# A nanobody against a Eubacteriales helix-turn-helix protein

Target, a DNA-binding helix-turn-helix protein from Eubacteriales, or possibly one domain of it: MGVKNRLKEIRMREFMKNSSEFANFIGISLSTYSQIESNKQQGNIETILKISTALNRKVEDIWYLED

Starting nanobody, numbered sequentially along its chain: QVQLVESGGGLVQAGGSLRLSCAASGSISSINTMGWYRQAPGKERELVAAIIVGNGRTYYADSVKGRFTISRDNAKNTVYLQMNSLKPEDTAVYYCAASLRASLDRYWGQGTQVTVSS

Structure prediction before any mutation:
């Protein structure tokens, strides 16, 4: 069971922006965003809430558990 | 569940302006994001502009920044694209799209043709 996210799908399909532009839109560093999008880290709760608020989507609509 | 109807397309001279409208109906309370995409013949569909309904945040393709403005009339559930300083390369079919809050599935309108003559 692991955490997965829909950030790449949201970025590519809804916004069609590269990672740098999308991180800027969200308001976090490119380095942090890239690691979270690729699942290299999950981000702390403050960062997760910043992303959720910027996209106006619930945390559980972006992140989910998958077996 | 969501129906989108575009209007406002047409023929315009380079340097001119058009305003596109997209009226949403059906399960509109479920919409998170609305936006405009365009597709020229032989090219892939590309994002033009989008607005997040709940917080009003907007974003634009680099090619249209400073020329196009997306806005929303909350009372009419209608999104507008004000297109100024139009160029021949803006010629395309413009599609309205909406994404829901709980899913990322997109709903599309039928499209409206914008033709910019040189």
């Amino acid at each position: 069971m692991g955490v997965k996210n829909r950030l790449k799908e949201i970025r590519m399909r809804e916004f069609m922006k590269n990672s740098s532009e999308f991180a800027n839109f969200i308001g976090i560093s490119l380095s942090t965003y890239s690691q979270i999008e690729s699942n290299k880290q999950q981000g702390n709760i403050e960062t997760i809430l910043k992303i959720s608020t910027a996209l106006n989507r619930k945390v559980e609509d972006i992140w989910y558990l998958e077996d | 569940q969501v129906q989108l109807v575009e209007s406002g397309g047409g023929l315009v001279q380079a340097g001119g302006s058009l305003r596109l409208s997209c009226a949403a109906s059906g399960s509109i309370s479920s919409i998170n994001t609305m936006g405009w995409y365009r597709q020229a013949p032989g090219k892939e569909r590309e994002l033009v502009a989008a607005i997040i309904v709940g917080n009003g945040r907007t974003y634009y393709a680099d090619s249209v920044k400073g020329r196009f403005t997306i806005s929303r009339d909350n009372a009419k559930n209608t999104v507008y694209l004000q297109m100024n300083s139009l160029k021949p390369e803006d010629t395309a079919v413009y599609y309205c799209a909406a994404s829901l809050r709980a899913s990322l599935d997109r709903y599309w309108g039928q499209g409206t043709q914008v033709t910019v003559s040189s």

All structures and effects on binding described here are computed predictions, presumably reasonable but never measured.

## The CDR2 and CDR3 loops

The first candidate combined G54Q in CDR2 with R101Y in CDR3. Binder G54 had only grazed target N56, while R101 had hydrogen-bonded through its backbone to target R57. Per the model, the pair probably lowered affinity. The variant could not be placed reliably on the target, so neither replacement could be singled out, and the starting design remained the baseline.

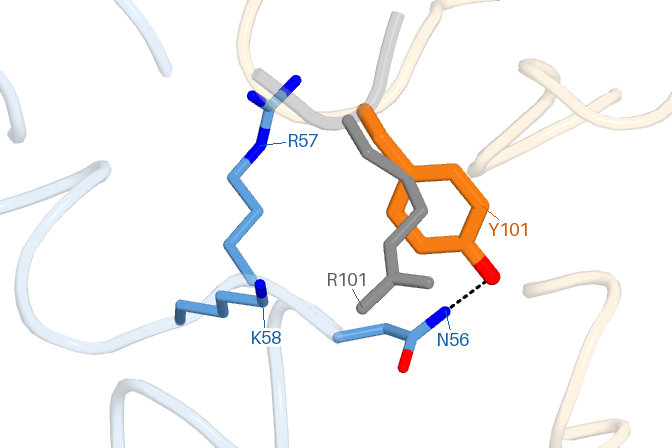
R101Y near target N56, R57 and K58, with the old side chain in gray, the new one in orange and target residues in blue. Throughout, dashed lines are the polar contacts of just the one model drawn; the text follows the consensus of the predictions, so the two can differ.

Binder R57Q in CDR2 was next paired with L104F in CDR3. The arginine had hydrogen-bonded to the backbone of target F25 and rested against target F25 and A54; the leucine had lain against target R6, E9 and I10. This variant was predicted to bind worse. No dependable structure emerged, leaving open whether the shorter glutamine, the bulkier phenylalanine or both were responsible.

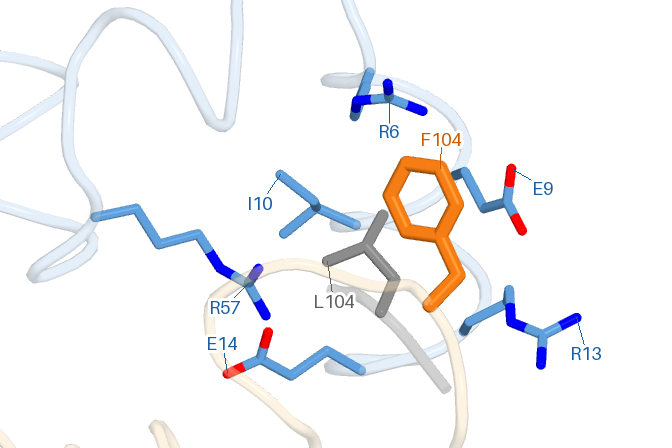
L104F beside target R6, E9, I10 and nearby residues.

S99P and L100I altered adjacent CDR3 residues. Binder S99 had touched and hydrogen-bonded to target E14, and the L100 backbone had bonded to target R57. In our computational screen, the pair was predicted to weaken binding. The new contacts were uncertain. Proline lacks a hydroxyl and isoleucine branches close to the backbone, so either might have disturbed the fit of the loop.

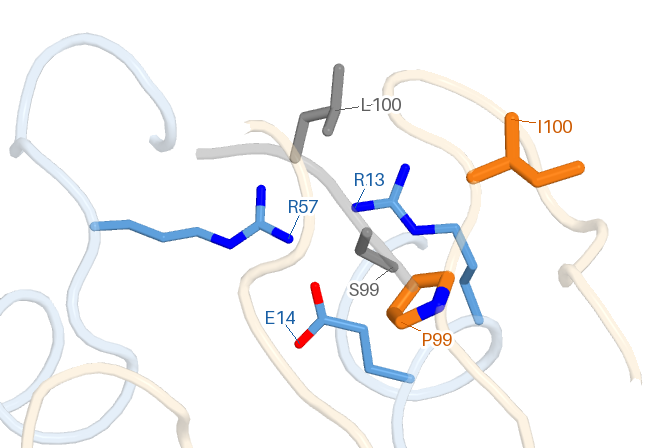
S99P and L100I with target R13, E14 and R57.

Another candidate joined T33V in CDR1 to R106L in CDR3. Binder T33 had only brushed target E14 and R57. Binder R106 had hydrogen-bonded to the backbone of target R13, close to that residue's positive charge. The model suggested that affinity probably fell, and it offered no trustworthy arrangement of the complex. Any relief of charge repulsion was apparently outweighed, perhaps by the loss of polar groups.

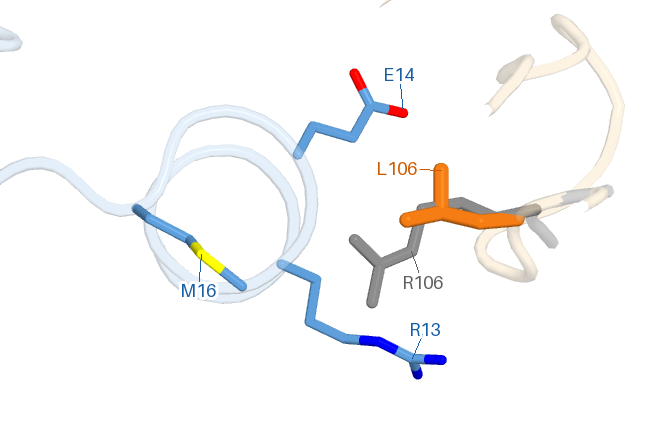
R106L near target R13, E14 and M16, with the variant laid onto the earlier design's pose.

## The edges of the interface

Y59A removed a CDR2 aromatic ring that had leaned on target K17. The variant was expected to bind better, and it became the baseline. Binder A59 now met target F15, as did binder A50, although binder K65 came near the like charge of target K17. The smaller side chain plausibly let this face of the nanobody settle against the hydrophobic ring of F15.

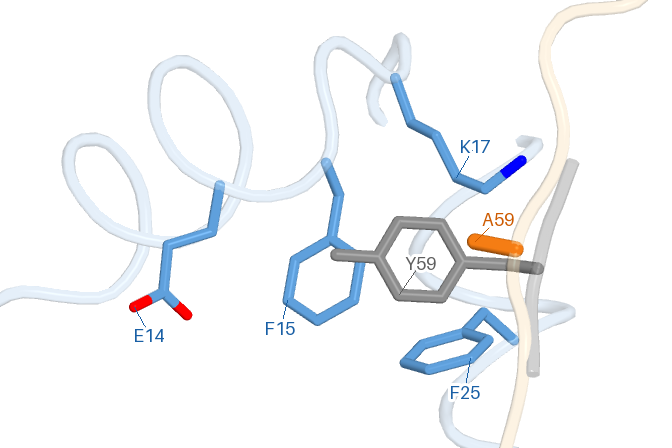
Y59A among target E14, F15, K17 and F25.

With Y59A in place, S103T added a methyl group to a CDR3 residue that had no persistent target contact in this baseline. The screen predicted essentially unchanged binding. The T103 backbone hydrogen-bonded to target R57, and binder K65 no longer lay near target K17. Neither difference seemed to matter much, and the replacement was not carried forward.

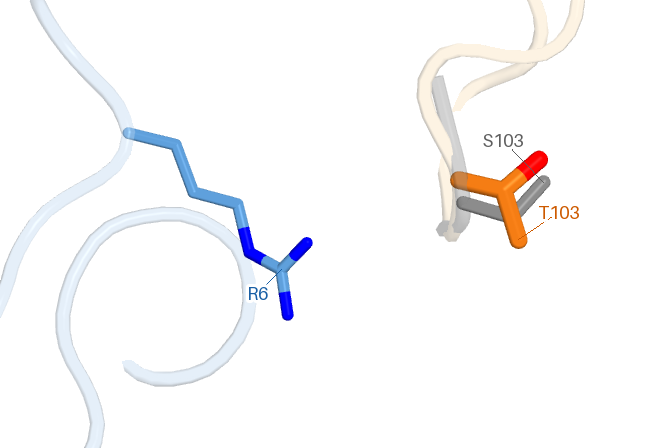
S103T shown with target R6.

L100E and R101N changed CDR3 residues whose backbones had both hydrogen-bonded to target R57. According to the model, the pair probably reduced affinity. Those bonds survived, so the contacts did not explain the loss. Side chains can influence a loop's shape and charge even where the backbone makes the contact.

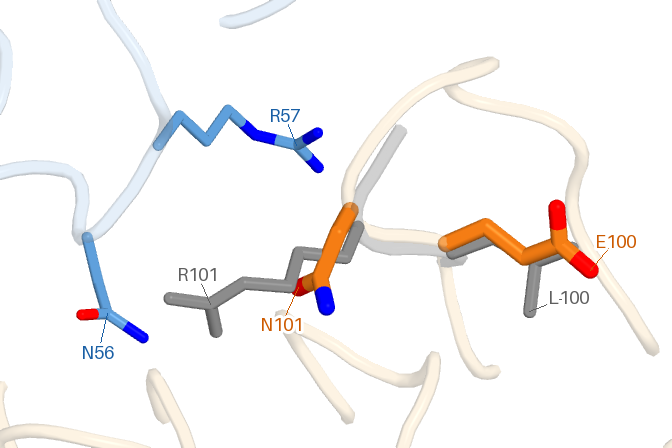
L100E and R101N beside target N56 and R57.

## Around target E14, F25 and N56

Binder R57S was combined with S99G. The arginine had lain against target F25 and A54 and bonded to the F25 backbone, while S99 had hydrogen-bonded to target E14. The variant was predicted to bind far worse. It had no well-defined position on the target. Serine probably could not match the arginine's reach, and glycine had no hydroxyl to offer E14, but their effects could not be separated.

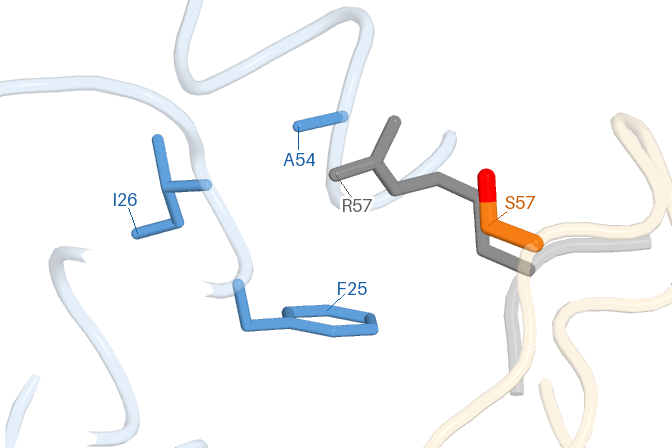
Binder R57S near target F25, I26 and A54.

R106Y replaced the CDR3 arginine that hydrogen-bonded to the backbone of target R13. In the screen, it was predicted to weaken binding. The tyrosine touched target R13 and E14 and bonded to both backbones, but binder S99 lost its packing against E14. The ring may have gained its contacts at the expense of a more useful neighboring one.

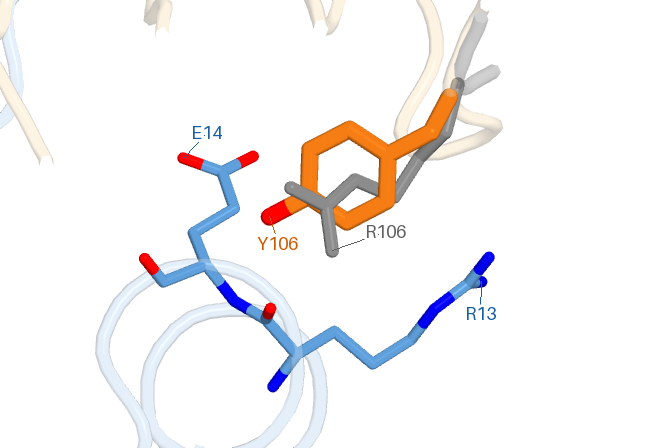
R106Y with target R13 and E14.

I52D put an acid in CDR2, where isoleucine had nestled among target F15, F25, L55 and N56. Per the model, it probably lowered affinity sharply. No convincing complex was obtained. A carboxylate is costly to strip of water, and this largely hydrophobic patch presumably offered little in return.

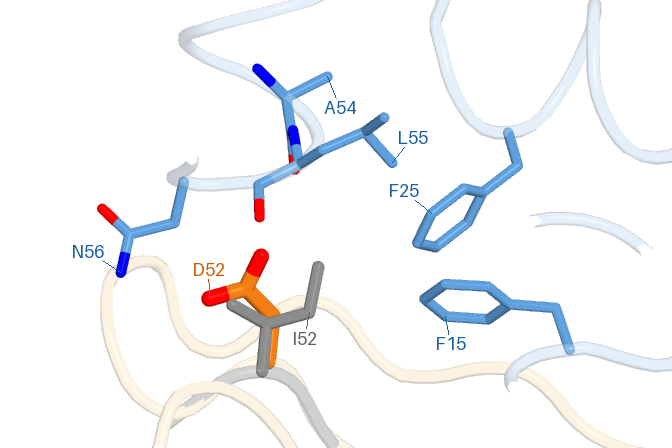
I52D among target F15, F25, L55 and N56, with the variant superimposed on the earlier design's pose.

Binder R57G removed the side chain that had spanned target F25 and A54, at a position hydrogen-bonded to the F25 backbone. This variant was expected to bind much worse, and its contacts could not be assigned. Because the replacement stood alone, it pointed to the arginine's importance, in keeping with the earlier glutamine and serine candidates. Glycine may also have loosened CDR2.

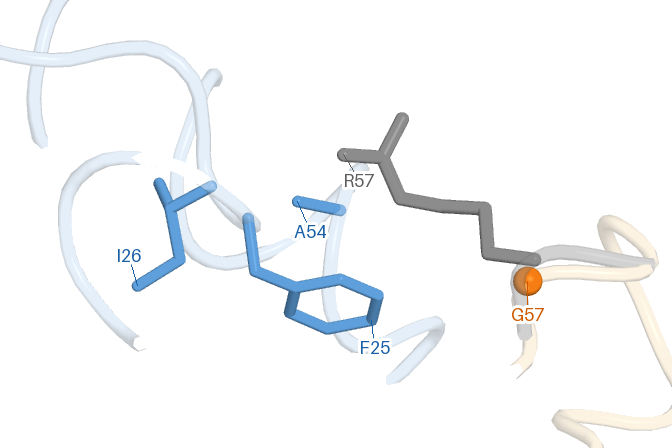
Binder R57G beside target F25, I26 and A54.

G54V introduced a branched side chain where CDR2 had just skimmed target N56. Our screen predicted weaker binding. The valine did pack against N56, but binder L104 lost contact with target R6. Bulk here may have strained the loop or tilted the nanobody, a reading also compatible with the earlier G54Q candidate.

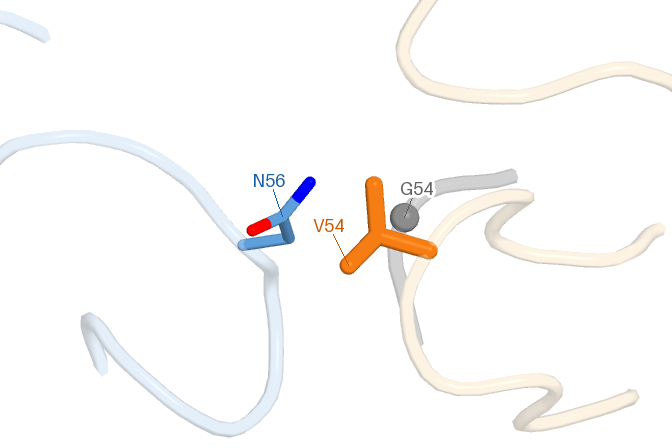
G54V next to target N56.

The same glycine changed again in binder G54A, this time with N55L. Beside the glycine's faint contact with target N56, binder N55 had hydrogen-bonded to the backbones of target T53 and A54. Per the model, the pair probably boosted affinity, and both replacements joined Y59A in the baseline.

The new alanine still scarcely reached target N56, but the new leucine packed against it, as did binder N32. Binder R57 exchanged its packing against target A54 for a hydrogen bond to that residue's backbone. Closer packing around N56 may have repaid the bonds lost with the asparagine, though neither replacement could be credited alone.

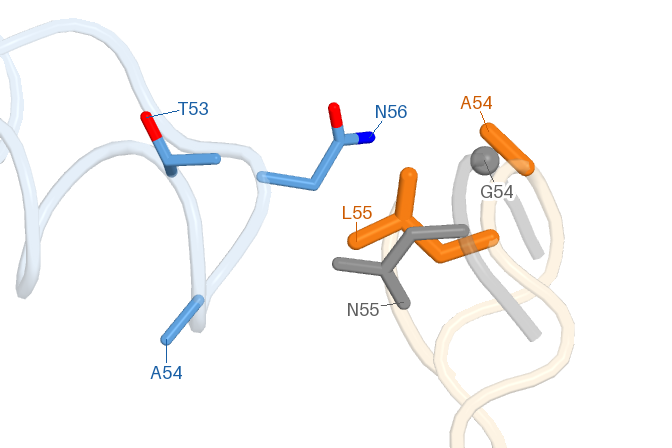
Binder G54A and N55L with target T53, A54 and N56.

## CDR3 and the charged face of the target

On this baseline, S99R was paired with S103P. Binder S99 had touched and hydrogen-bonded to target E14, and the S103 backbone now bonded to target R57. The variant was predicted to bind far worse, with no reliable geometry for the complex. Arginine may have been too large despite a charge complementary to E14, or proline may have distorted the loop.

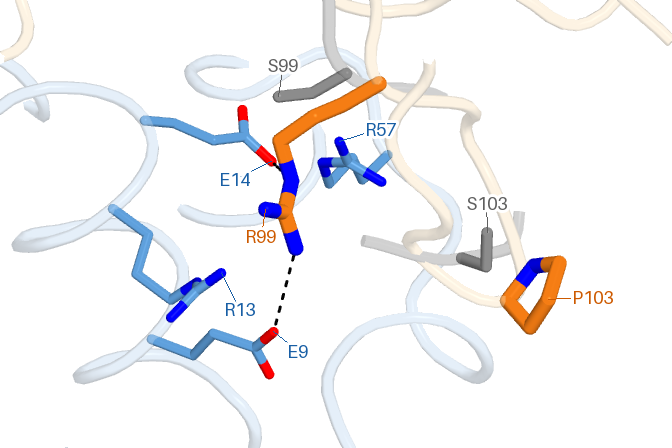
S99R and S103P near target E9, R13, E14 and R57.

T58E and S99D added acids to CDR2 and CDR3. Binder T58 had made only glancing contact with target F25, whereas S99 was a hydrogen-bond partner of target E14. In the computational screen, the pair was predicted to weaken binding greatly. The contacts were unresolved. Repulsion between binder D99 and target E14 was a plausible cause, although T58E could have contributed.

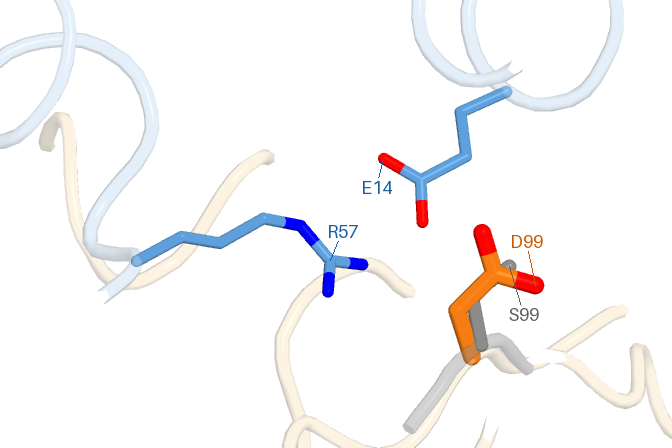
S99D near target E14 and R57, with the variant overlaid on the earlier design's pose.

R101W and L104Y brought aromatic rings into CDR3. The R101 backbone had bonded to target R57, and L104 had rested on target R6, E9 and I10. The model indicated a probable steep fall in affinity and gave no clear binding mode. Either ring might have been hard to accommodate, since earlier candidates with aromatics at these positions had also lost ground.

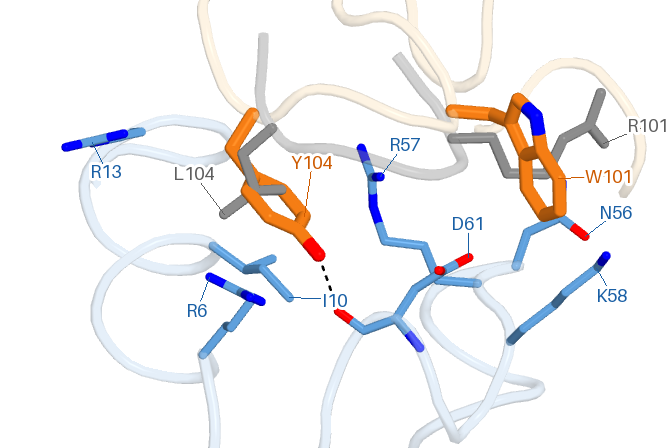
R101W and L104Y amid target R6, I10, R13, N56 and R57.

L104N changed only the leucine lying against target R6, E9 and I10. This variant was expected to bind far worse, and it could not be positioned with confidence. Asparagine is close to leucine in size but polar. The site therefore seemed to favor an aliphatic group against target I10 and the hydrocarbon stems of its charged neighbors.

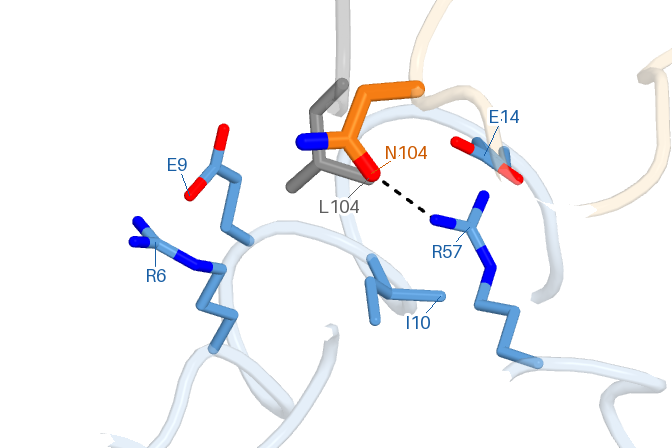
L104N with target R6, E9, I10, E14 and R57.

## CDR1 and the surface around target L55

N32Q in CDR1 was combined with R101Y. Binder N32 had hydrogen-bonded to target N56 and the backbone of target L55, while packing against target N56 and R57. The R101 backbone had bonded to target R57. The screen predicted much weaker binding and yielded no dependable structure. The longer amide may have fitted poorly, but R101Y had already appeared in an unfavorable pair and could equally have been responsible.

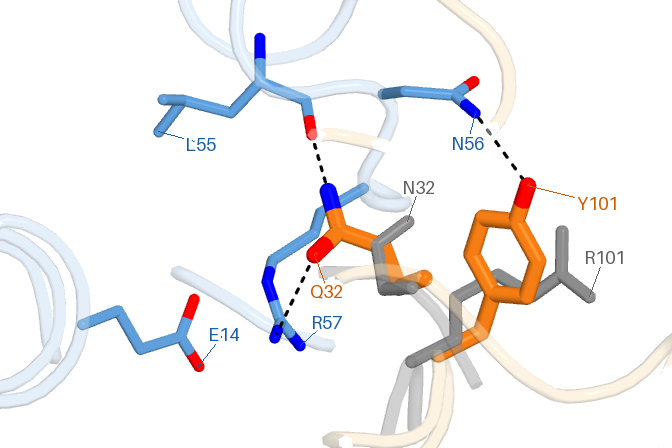
N32Q and R101Y near target E14, L55, N56 and R57.

N32V and I52L changed CDR1 and CDR2 together. Binder N32 had made its hydrogen bonds to target L55 and N56, and I52 had contacted target F15, F25, L55 and N56. Per the model, the pair probably raised affinity greatly, and both replacements were kept.

The nanobody shifted on the target. Binder V32 packed against target L55, and L52 against target F25, I26 and A54. The backbones of binder S29 and I31 now hydrogen-bonded to target N56, and binder T33 reached target F15. In exchange, binder Y37 lost a bond to the backbone of target R13, binder L55 left target N56, and binder R57 stopped packing against target F25. The shift plausibly improved the hydrophobic fit while the CDR1 backbone took over the bonding to N56, but each replacement's share was unknown.

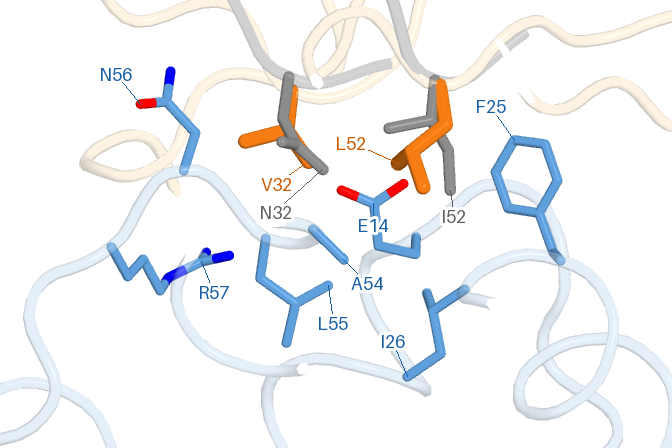
N32V and I52L near target F25, I26, A54, L55 and N56, with the old binder laid onto the new pose.

## The interface as a whole

The best design carried N32V, I52L, G54A, N55L and Y59A. It had a confidently modelled interface and was predicted to bind far better than the starting nanobody.

Final sequence: QVQLVESGGGLVQAGGSLRLSCAASGSISSIVTMGWYRQAPGKERELVAAILVALGRTAYADSVKGRFTISRDNAKNTVYLQMNSLKPEDTAVYYCAASLRASLDRYWGQGTQVTVSS

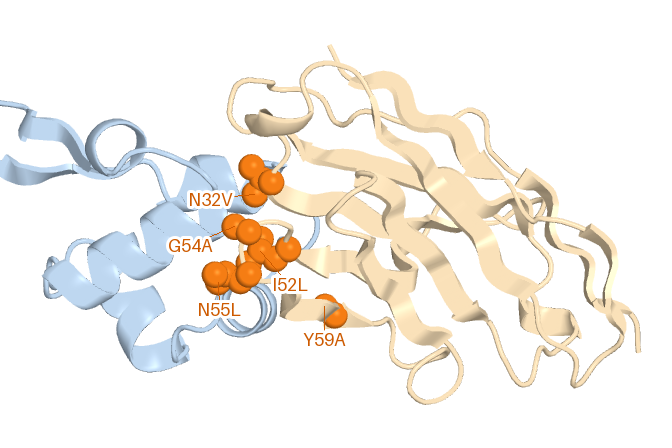
The final complex, with the target in pale blue, the binder in pale orange and side chains that differ from the start as orange spheres.

The predictions favored compact hydrophobic side chains over target F15, F25, I26, A54 and L55. On the binder, this meant valine at 32 together with leucine at 52, alanine at 54 together with leucine at 55, and a small residue at 59. The unchanged binder residues T33, Y37, L47, A50 and A97 helped enclose target F15.

Around that patch, the model preferred to retain binder R57 for its reach to the backbone of target N24 and F25, and the small hydroxyl-bearing S99 for target E14. It also favored aliphatic L104, which ended against target R13. Binder R101, by target N56 and R57, and R106, by the backbone of target R13 and E14, were best left as arginines, although R101 was never varied alone.

The predictions argued against an acid at binder position 52, valine at 54, loss of the side chain at 57, a polar amide at 104 and tyrosine at 106. No candidate that altered CDR3 improved predicted binding, and extra contacts alone were a poor guide to the outcome. The computed gains came from adjusting the size and shape of side chains in CDR1 and CDR2 toward aliphatic packing.